The surface this nanobody covers on its target, the transcriptional repressor SdpR from Planctomycetia, is a patchwork of helix, strand and loop. Leucines, isoleucines and prolines make much of it hydrophobic, with glutamines, a glutamate and other polar residues among them.

Target sequence: MKDQAEFQACAERLKALADPERLRILQVLFGGPCTVGEIAERLSEDIVKVSHHLSILRRGKIVLPTRQGRFIQYSIHPEVIPAELPTTDVAKIDFGCCHLDLKLEPRET

Starting nanobody: QLQLVESGGGLVQAGGSMRLSCAASRNIGSILMGWHRQAPGKQRELVAKILGDYIKYADSVKGRFTISRDNTKNTVYLQMNSLKVEDTAVYYCAAGQYWLAKRYWGQGTQVTVSS

Modelled complex:
Amino acid sequence: MKDQAEFQACAERLKALADPERLRILQVLFGGPCTVGEIAERLSEDIVKVSHHLSILRRGKIVLPTRQGRFIQYSIHPEVIPAELPTTDVAKIDFGCCHLDLKLEPRET
Amino acid sequence: QLQLVESGGGLVQAGGSMRLSCAASRNIGSILMGWHRQAPGKQRELVAKILGDYIKYADSVKGRFTISRDNTKNTVYLQMNSLKVEDTAVYYCAAGQYWLAKRYWGQGTQVTVSS
Repeated sequence: MKDQAEFQACAERLKALADPERLRILQVLFGGPCTVGEIAERLSEDIVKVSHHLSILRRGKIVLPTRQGRFIQYSIHPEVIPAELPTTDVAKIDFGCCHLDLKLEPRET
Repeated sequence: QLQLVESGGGLVQAGGSMRLSCAASRNIGSILMGWHRQAPGKQRELVAKILGDYIKYADSVKGRFTISRDNTKNTVYLQMNSLKVEDTAVYYCAAGQYWLAKRYWGQGTQVTVSS
């Protein structure tokens, strides 16, 4: 096993998450796909700032853009979604060499 | 609640083609969708998954199977070409909101490839 390459990729993904605003963006996206505008509105943040953070998350392969008509929606990237579904209201992100359990506030149905 | 109904399975000769469909009860445009299969006595395995432009195939089907979706019909397809006897299985459509909710499965559709 090539531990160095695996840890490097994992560290880069962790670095992409190490920001309060990017964690807030993830909290929104765990509730479902959103456009940049929807994220900015929900977080009461500048749309340009949210777009910048999304680019960092995208490069880290933590989020994935999809085109929906003329809009782009962002989702949690399928490669970091664990195969096992959580049995509690804990968001789980799997980076291969490690995983994170994020306790998020309950969302409306 | 999301409901999935598979169709299009049946009997086909080796080397033939078949198209499976999975109709969803609501919009699936930004939902991770996939096809899995389970042969008798074997574990269920991923065949293909799709989210937007992201597509991933199992190595055993690359170049022969194509996953696609039609969001206006809330339907995911699996085009299966150059079928082999070892492709014989029950094929299941799956949809996942993996982070908060249950993964949803269809009832399955049988695909039988005869030599």

All structures and outcomes here come from computer prediction, and none has been tested in the lab. Residues are numbered sequentially along each chain, with no antibody numbering scheme.

Each mutant is compared with the parent, the best design so far, and edits always refer to the binder. The first parent is the starting nanobody, which has no reliable predicted position on the target.

## Mutant 1: L51F/W99Y

Q: What does L51F/W99Y do, with a new ring in CDR2 and a smaller one in CDR3?

A: The calculation disfavors it. Neither design can be placed with confidence, so there are no contacts to explain the result.

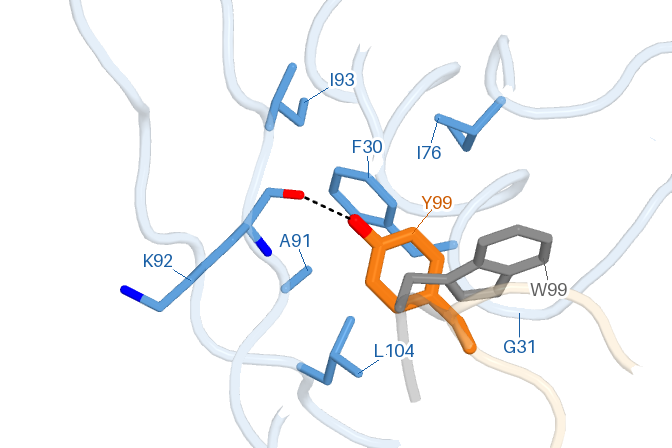
W99Y near target F30, G31 and I76, with the old side chain gray, the new one orange and target residues blue. Only one of the repeated predictions is pictured each time, with dashes for its possible hydrogen bonds; the description keeps to bonds found in a majority of the models.

## Mutant 2: G52N

Q: How does G52N fare in CDR2?

A: It is disfavored, and the placement stays uncertain. Glycine allows backbone shapes that other residues resist, so asparagine might strain the loop.

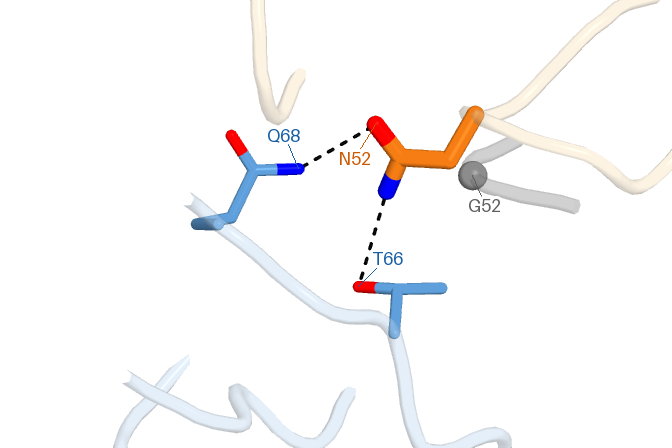
G52N beside target T66 and Q68.

## Mutant 3: G52H/R103Y

Q: What comes of G52H/R103Y, which adds rings to CDR2 and CDR3?

A: The calculation is about indifferent, and the parent stays. No dependable pose emerges. Both edits may be harmless, or their effects may cancel.

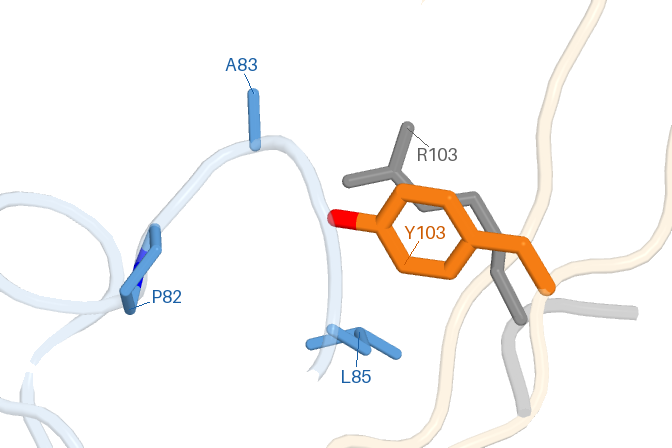
R103Y with target P82, A83 and L85.

## Mutant 4: L32R/Y98F

Q: What if L32R/Y98F adds a charge to CDR1 and removes a hydroxyl from CDR3?

A: This pair is disfavored. With the binder's position still unresolved, the loss cannot be traced to any contact.

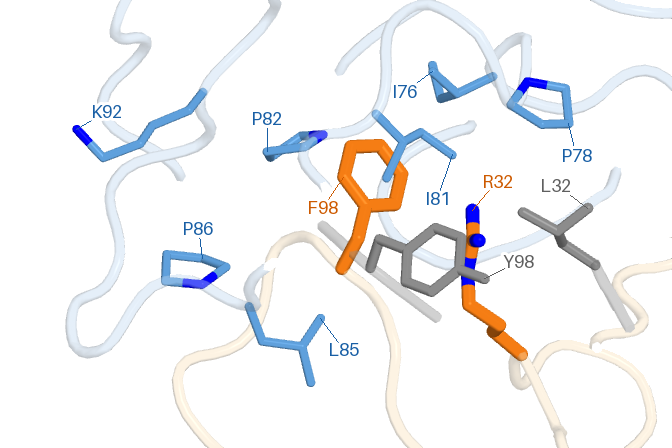
L32R/Y98F among target I76, P78, I81 and P86.

## Mutant 5: G29Q/Y54Q

Q: How does G29Q/Y54Q compare, with new glutamines in CDR1 and CDR2?

A: It is disfavored by the calculation. The binder gives up a flexible glycine and an aromatic ring, but no trustworthy complex shows whether either matters.

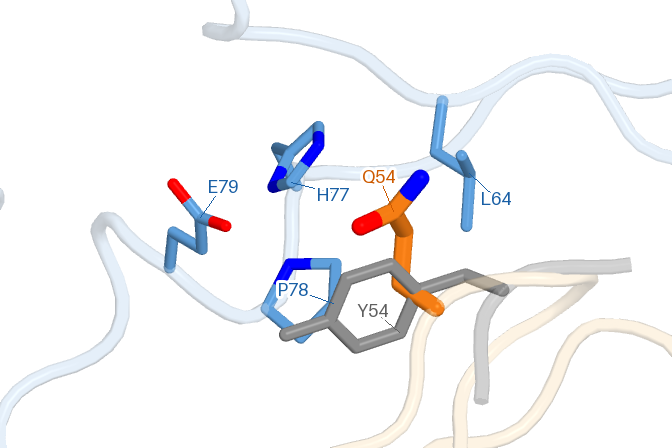
Y54Q near target L64, H77, P78 and E79.

## Mutant 6: S30L/K56D

Q: What follows from S30L/K56D, a hydrophobic residue in CDR1 and a charge reversal in CDR2?

A: The calculation favors it, and it becomes the parent. The binder now takes a well-defined pose, with its L30 resting against target P33, T66, Q68 and Q73. Leucine plausibly reaches the proline ring and the carbon portions of those polar side chains better than serine can. Binder D56 makes no consistent contact, though the paired edits must share the credit.

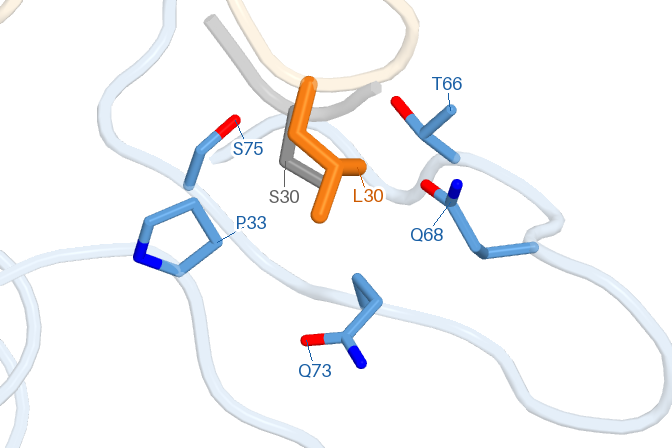
S30L among target P33, T66, Q68 and Q73.

## Mutant 7: Y54L/Y98F

Q: What happens when Y54L/Y98F replaces tyrosines in CDR2 and CDR3?

A: The mutant is strongly disfavored and loses its reliable pose. In the parent, Y54 lies against target L64, H77, P78 and E79. Binder Y98 contacts target F30, I76, I81 and P86 and hydrogen bonds to the target backbone at K92. Losing the first tyrosine's flat ring, the second's hydroxyl, or both could be responsible.

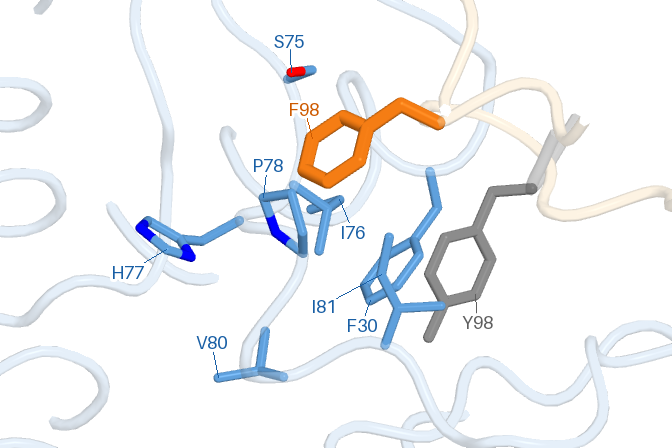
Y98F, laid onto the parent's pose, with target F30, I76 and I81.

## Mutant 8: L32I/D56K

Q: How does L32I/D56K do, reshaping a CDR1 side chain and restoring the CDR2 lysine?

A: It is favored, and both edits carry forward. Binder I32 sits against target P78, as the leucine does in the parent. Binder K56 forms a salt bridge with target E79, which aspartate's negative charge cannot do. That pairing is a plausible reason for the gain, but isoleucine's shape may also contribute.

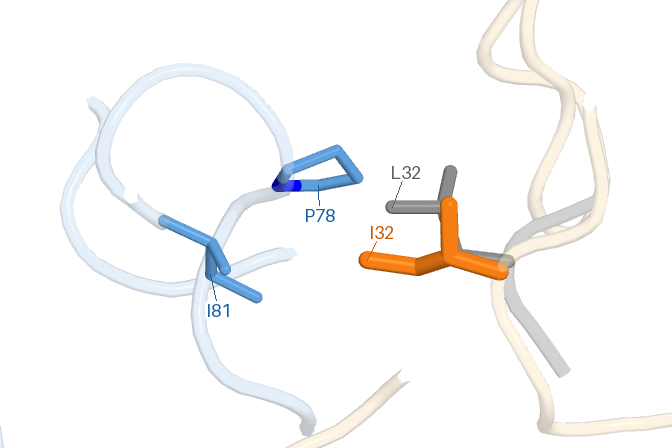
L32I beside target P78 and I81.

## Mutant 9: G52N/A101N

Q: What do the asparagines of G52N/A101N bring to CDR2 and CDR3?

A: The calculation disfavors them. In the parent, G52 grazes target T66, and A101 grazes target P86 and T88. The asparagines press more fully against T66 and P86 respectively, and binder Y98 picks up target S75. These added contacts do not explain the decline, although G52N is also disfavored alone in mutant 2.

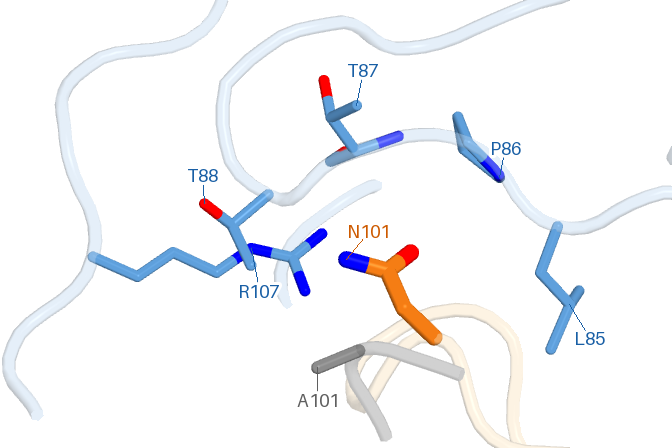
A101N near target L85, P86 and T88.

## Mutant 10: L100V/R103K

Q: What is the effect of L100V/R103K, two shorter side chains in CDR3?

A: They are heavily disfavored. Binder position 100 trades a glancing contact with target R107 for one with target L85. Binder R103 hydrogen bonds to the backbone of target A83, while its lysine replacement finds no lasting partner. Either edit could carry the cost, even though each keeps its chemical class.

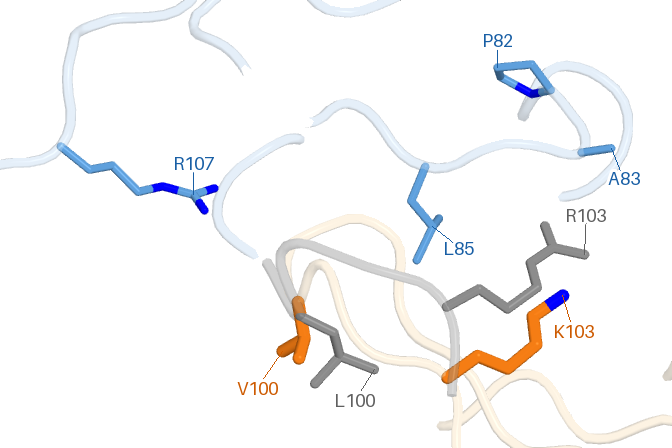
L100V/R103K with target A83, L85 and R107.

## Mutant 11: L51I

Q: What does L51I do in CDR2?

A: This single edit is strongly disfavored by the calculation. Binder L51 nestles against target L64 and P78, and with isoleucine the complex can no longer be modelled confidently. The two residues are equal in size, which points to shape: isoleucine branches closer to the backbone and may fit this spot poorly.

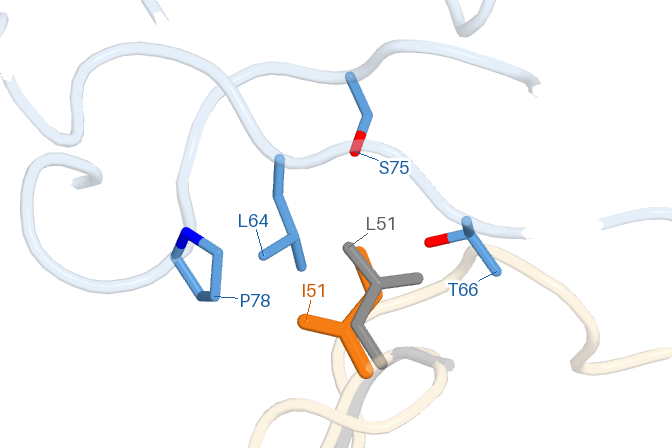
L51I among target L64, T66, S75 and P78.

## Mutant 12: I32T/K102R

Q: Where does I32T/K102R rank, with edits in CDR1 and CDR3?

A: It is disfavored relative to the parent. Binder position 32 still meets target P78, and binder position 102 still only brushes target L85, so the contacts offer little explanation. Threonine's hydroxyl may simply suit a nonpolar proline ring less well.

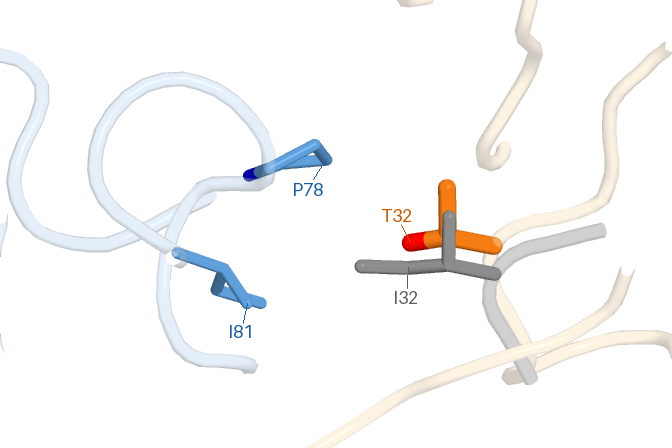
I32T next to target P78 and I81.

## Mutant 13: Y98F/R103E

Q: What if Y98F/R103E removes a hydroxyl and reverses a charge in CDR3?

A: The calculation disfavors the combination. Binder F98 keeps target F30, I76 and I81, but loses P86, A91 and the backbone hydrogen bond to K92. Binder E103 leans on target L85 in place of arginine's bond to target A83. Elsewhere, binder K49 loses its hydrogen bond to the backbone of target P78, suggesting that the disturbance spreads beyond CDR3.

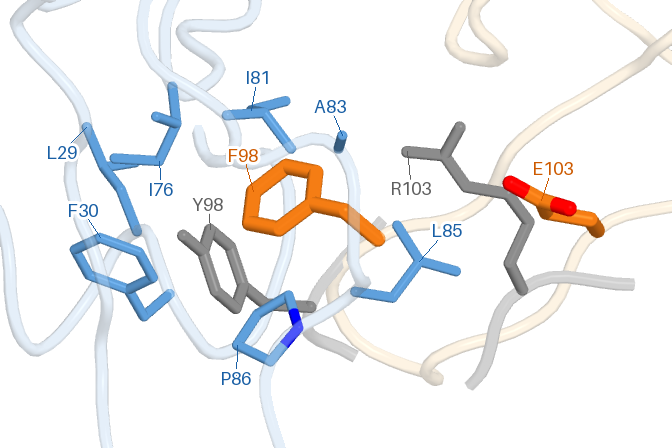
Y98F/R103E with target F30, I76, I81, A83 and L85.

## Mutant 14: K49L

Q: How does K49L fare, exchanging a charged CDR2 residue for a hydrophobic one?

A: It is disfavored by a wide margin. Leucine's side chain cannot donate lysine's hydrogen bond to the backbone of target P78, and hardly reaches that residue. Other contacts shift too: binder W99 leaves target G31 for F30 and I76, bonding to the F30 backbone, while binder L30 loses target T66 and binder Y98 loses target F30. The lysine probably helps hold the interface in register.

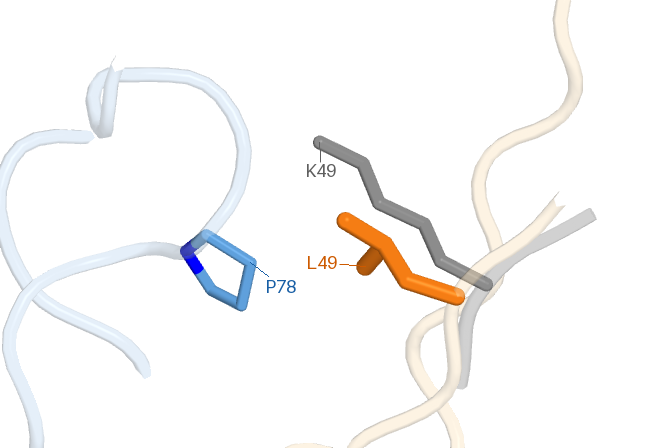
K49L beside target P78.

## Mutant 15: R103N

Q: What happens with R103N alone in CDR3?

A: The calculation has no real preference, so the parent is kept. Binder N103 settles against target L85 without the bond to target A83, and binder Y98 adds contact with target S75. That bond therefore looks replaceable, and its loss alone is unlikely to explain mutants 10 and 13.

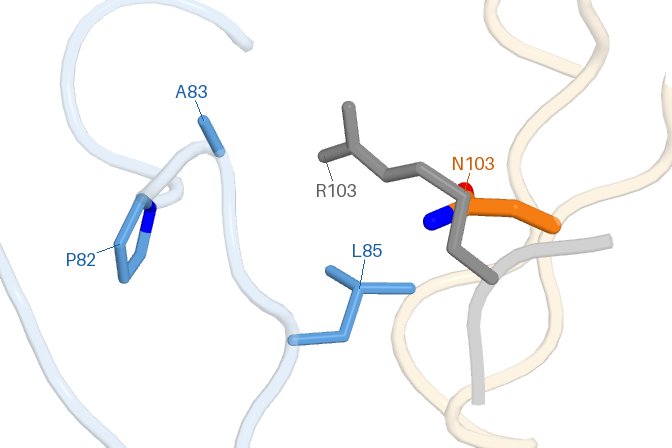
R103N near target P82, A83 and L85.

## Mutant 16: L51I/Y54R

Q: How does the CDR2 pair L51I/Y54R compare?

A: It is strongly disfavored, with no dependable placement. In the parent, both residues lie against target L64 and P78, and Y54 also meets target H77 and hydrogen bonds to target E79. Since L51I is disruptive by itself, this says little about arginine at 54.

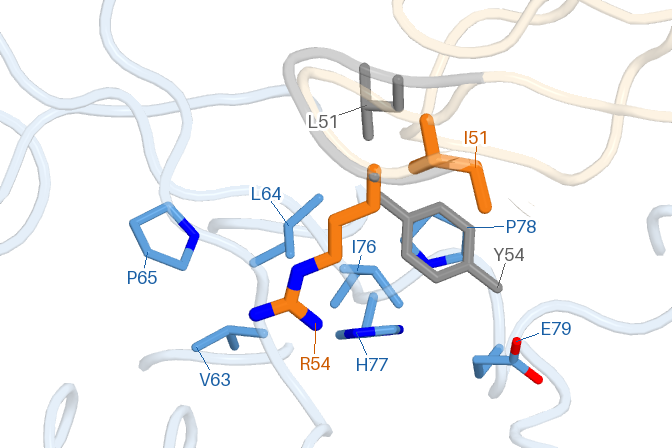
L51I/Y54R, laid onto the parent's pose, with target L64, H77, P78 and E79.

## Mutant 17: G96L

Q: What comes of G96L, which gives a CDR3 glycine a side chain?

A: The edit is favored by the calculation and is kept. Glycine only skims target L85, whereas leucine packs against it. Covering more of that hydrophobic side chain is the likely benefit.

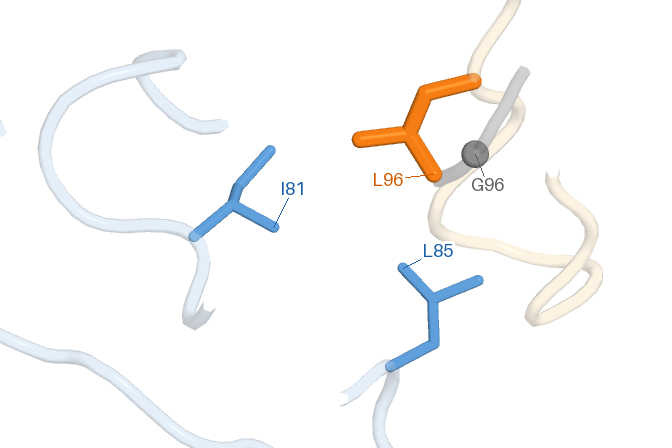
G96L with target I81 and L85.

## What this surface asks of a binder

The best design overall is mutant 17, which differs from the start by S30L/L32I/G96L. The calculation strongly favors it over the starting nanobody and predicts its interface with confidence.

Final sequence: QLQLVESGGGLVQAGGSMRLSCAASRNIGLIIMGWHRQAPGKQRELVAKILGDYIKYADSVKGRFTISRDNTKNTVYLQMNSLKVEDTAVYYCAALQYWLAKRYWGQGTQVTVSS

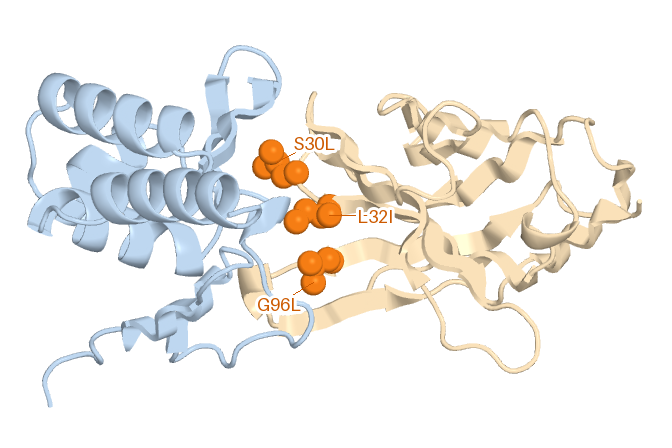
The whole final complex, with the target pale blue, the binder pale orange and side chains that differ from the start as orange spheres.

The predictions favor well-fitted hydrophobic side chains in all three CDRs. Binder L30 covers target P33, T66, Q68 and Q73, binder I32 and L51 converge on target P78, and binder L96 meets target L85. Single edits support the leucines at 51 and 96, while the evidence for 30 and 32 comes from pairs.

The favored design also keeps its aromatic rings and hydrogen bond donors. Binder Y54 spans target L64 and H77 to E79, bonding to the glutamate, and binder W99 lies over target G31, G32 and P33. Binder Y98 sits against target F30, I76 and I81, now bonding to the target backbone at L29 and I76. Binder K49 supplies the bond to the backbone of target P78. Lysine is a reasonable choice at binder position 56, though its salt bridge is not among the final design's main contacts.

The predictions argue most directly against isoleucine at binder position 51, leucine at 49 and asparagine at 52. Replacing Y54, Y98 or W99, or putting a polar residue at 32, is disfavored in every case tried, but always alongside another edit. Position 103 is more forgiving, accepting asparagine about as well as arginine.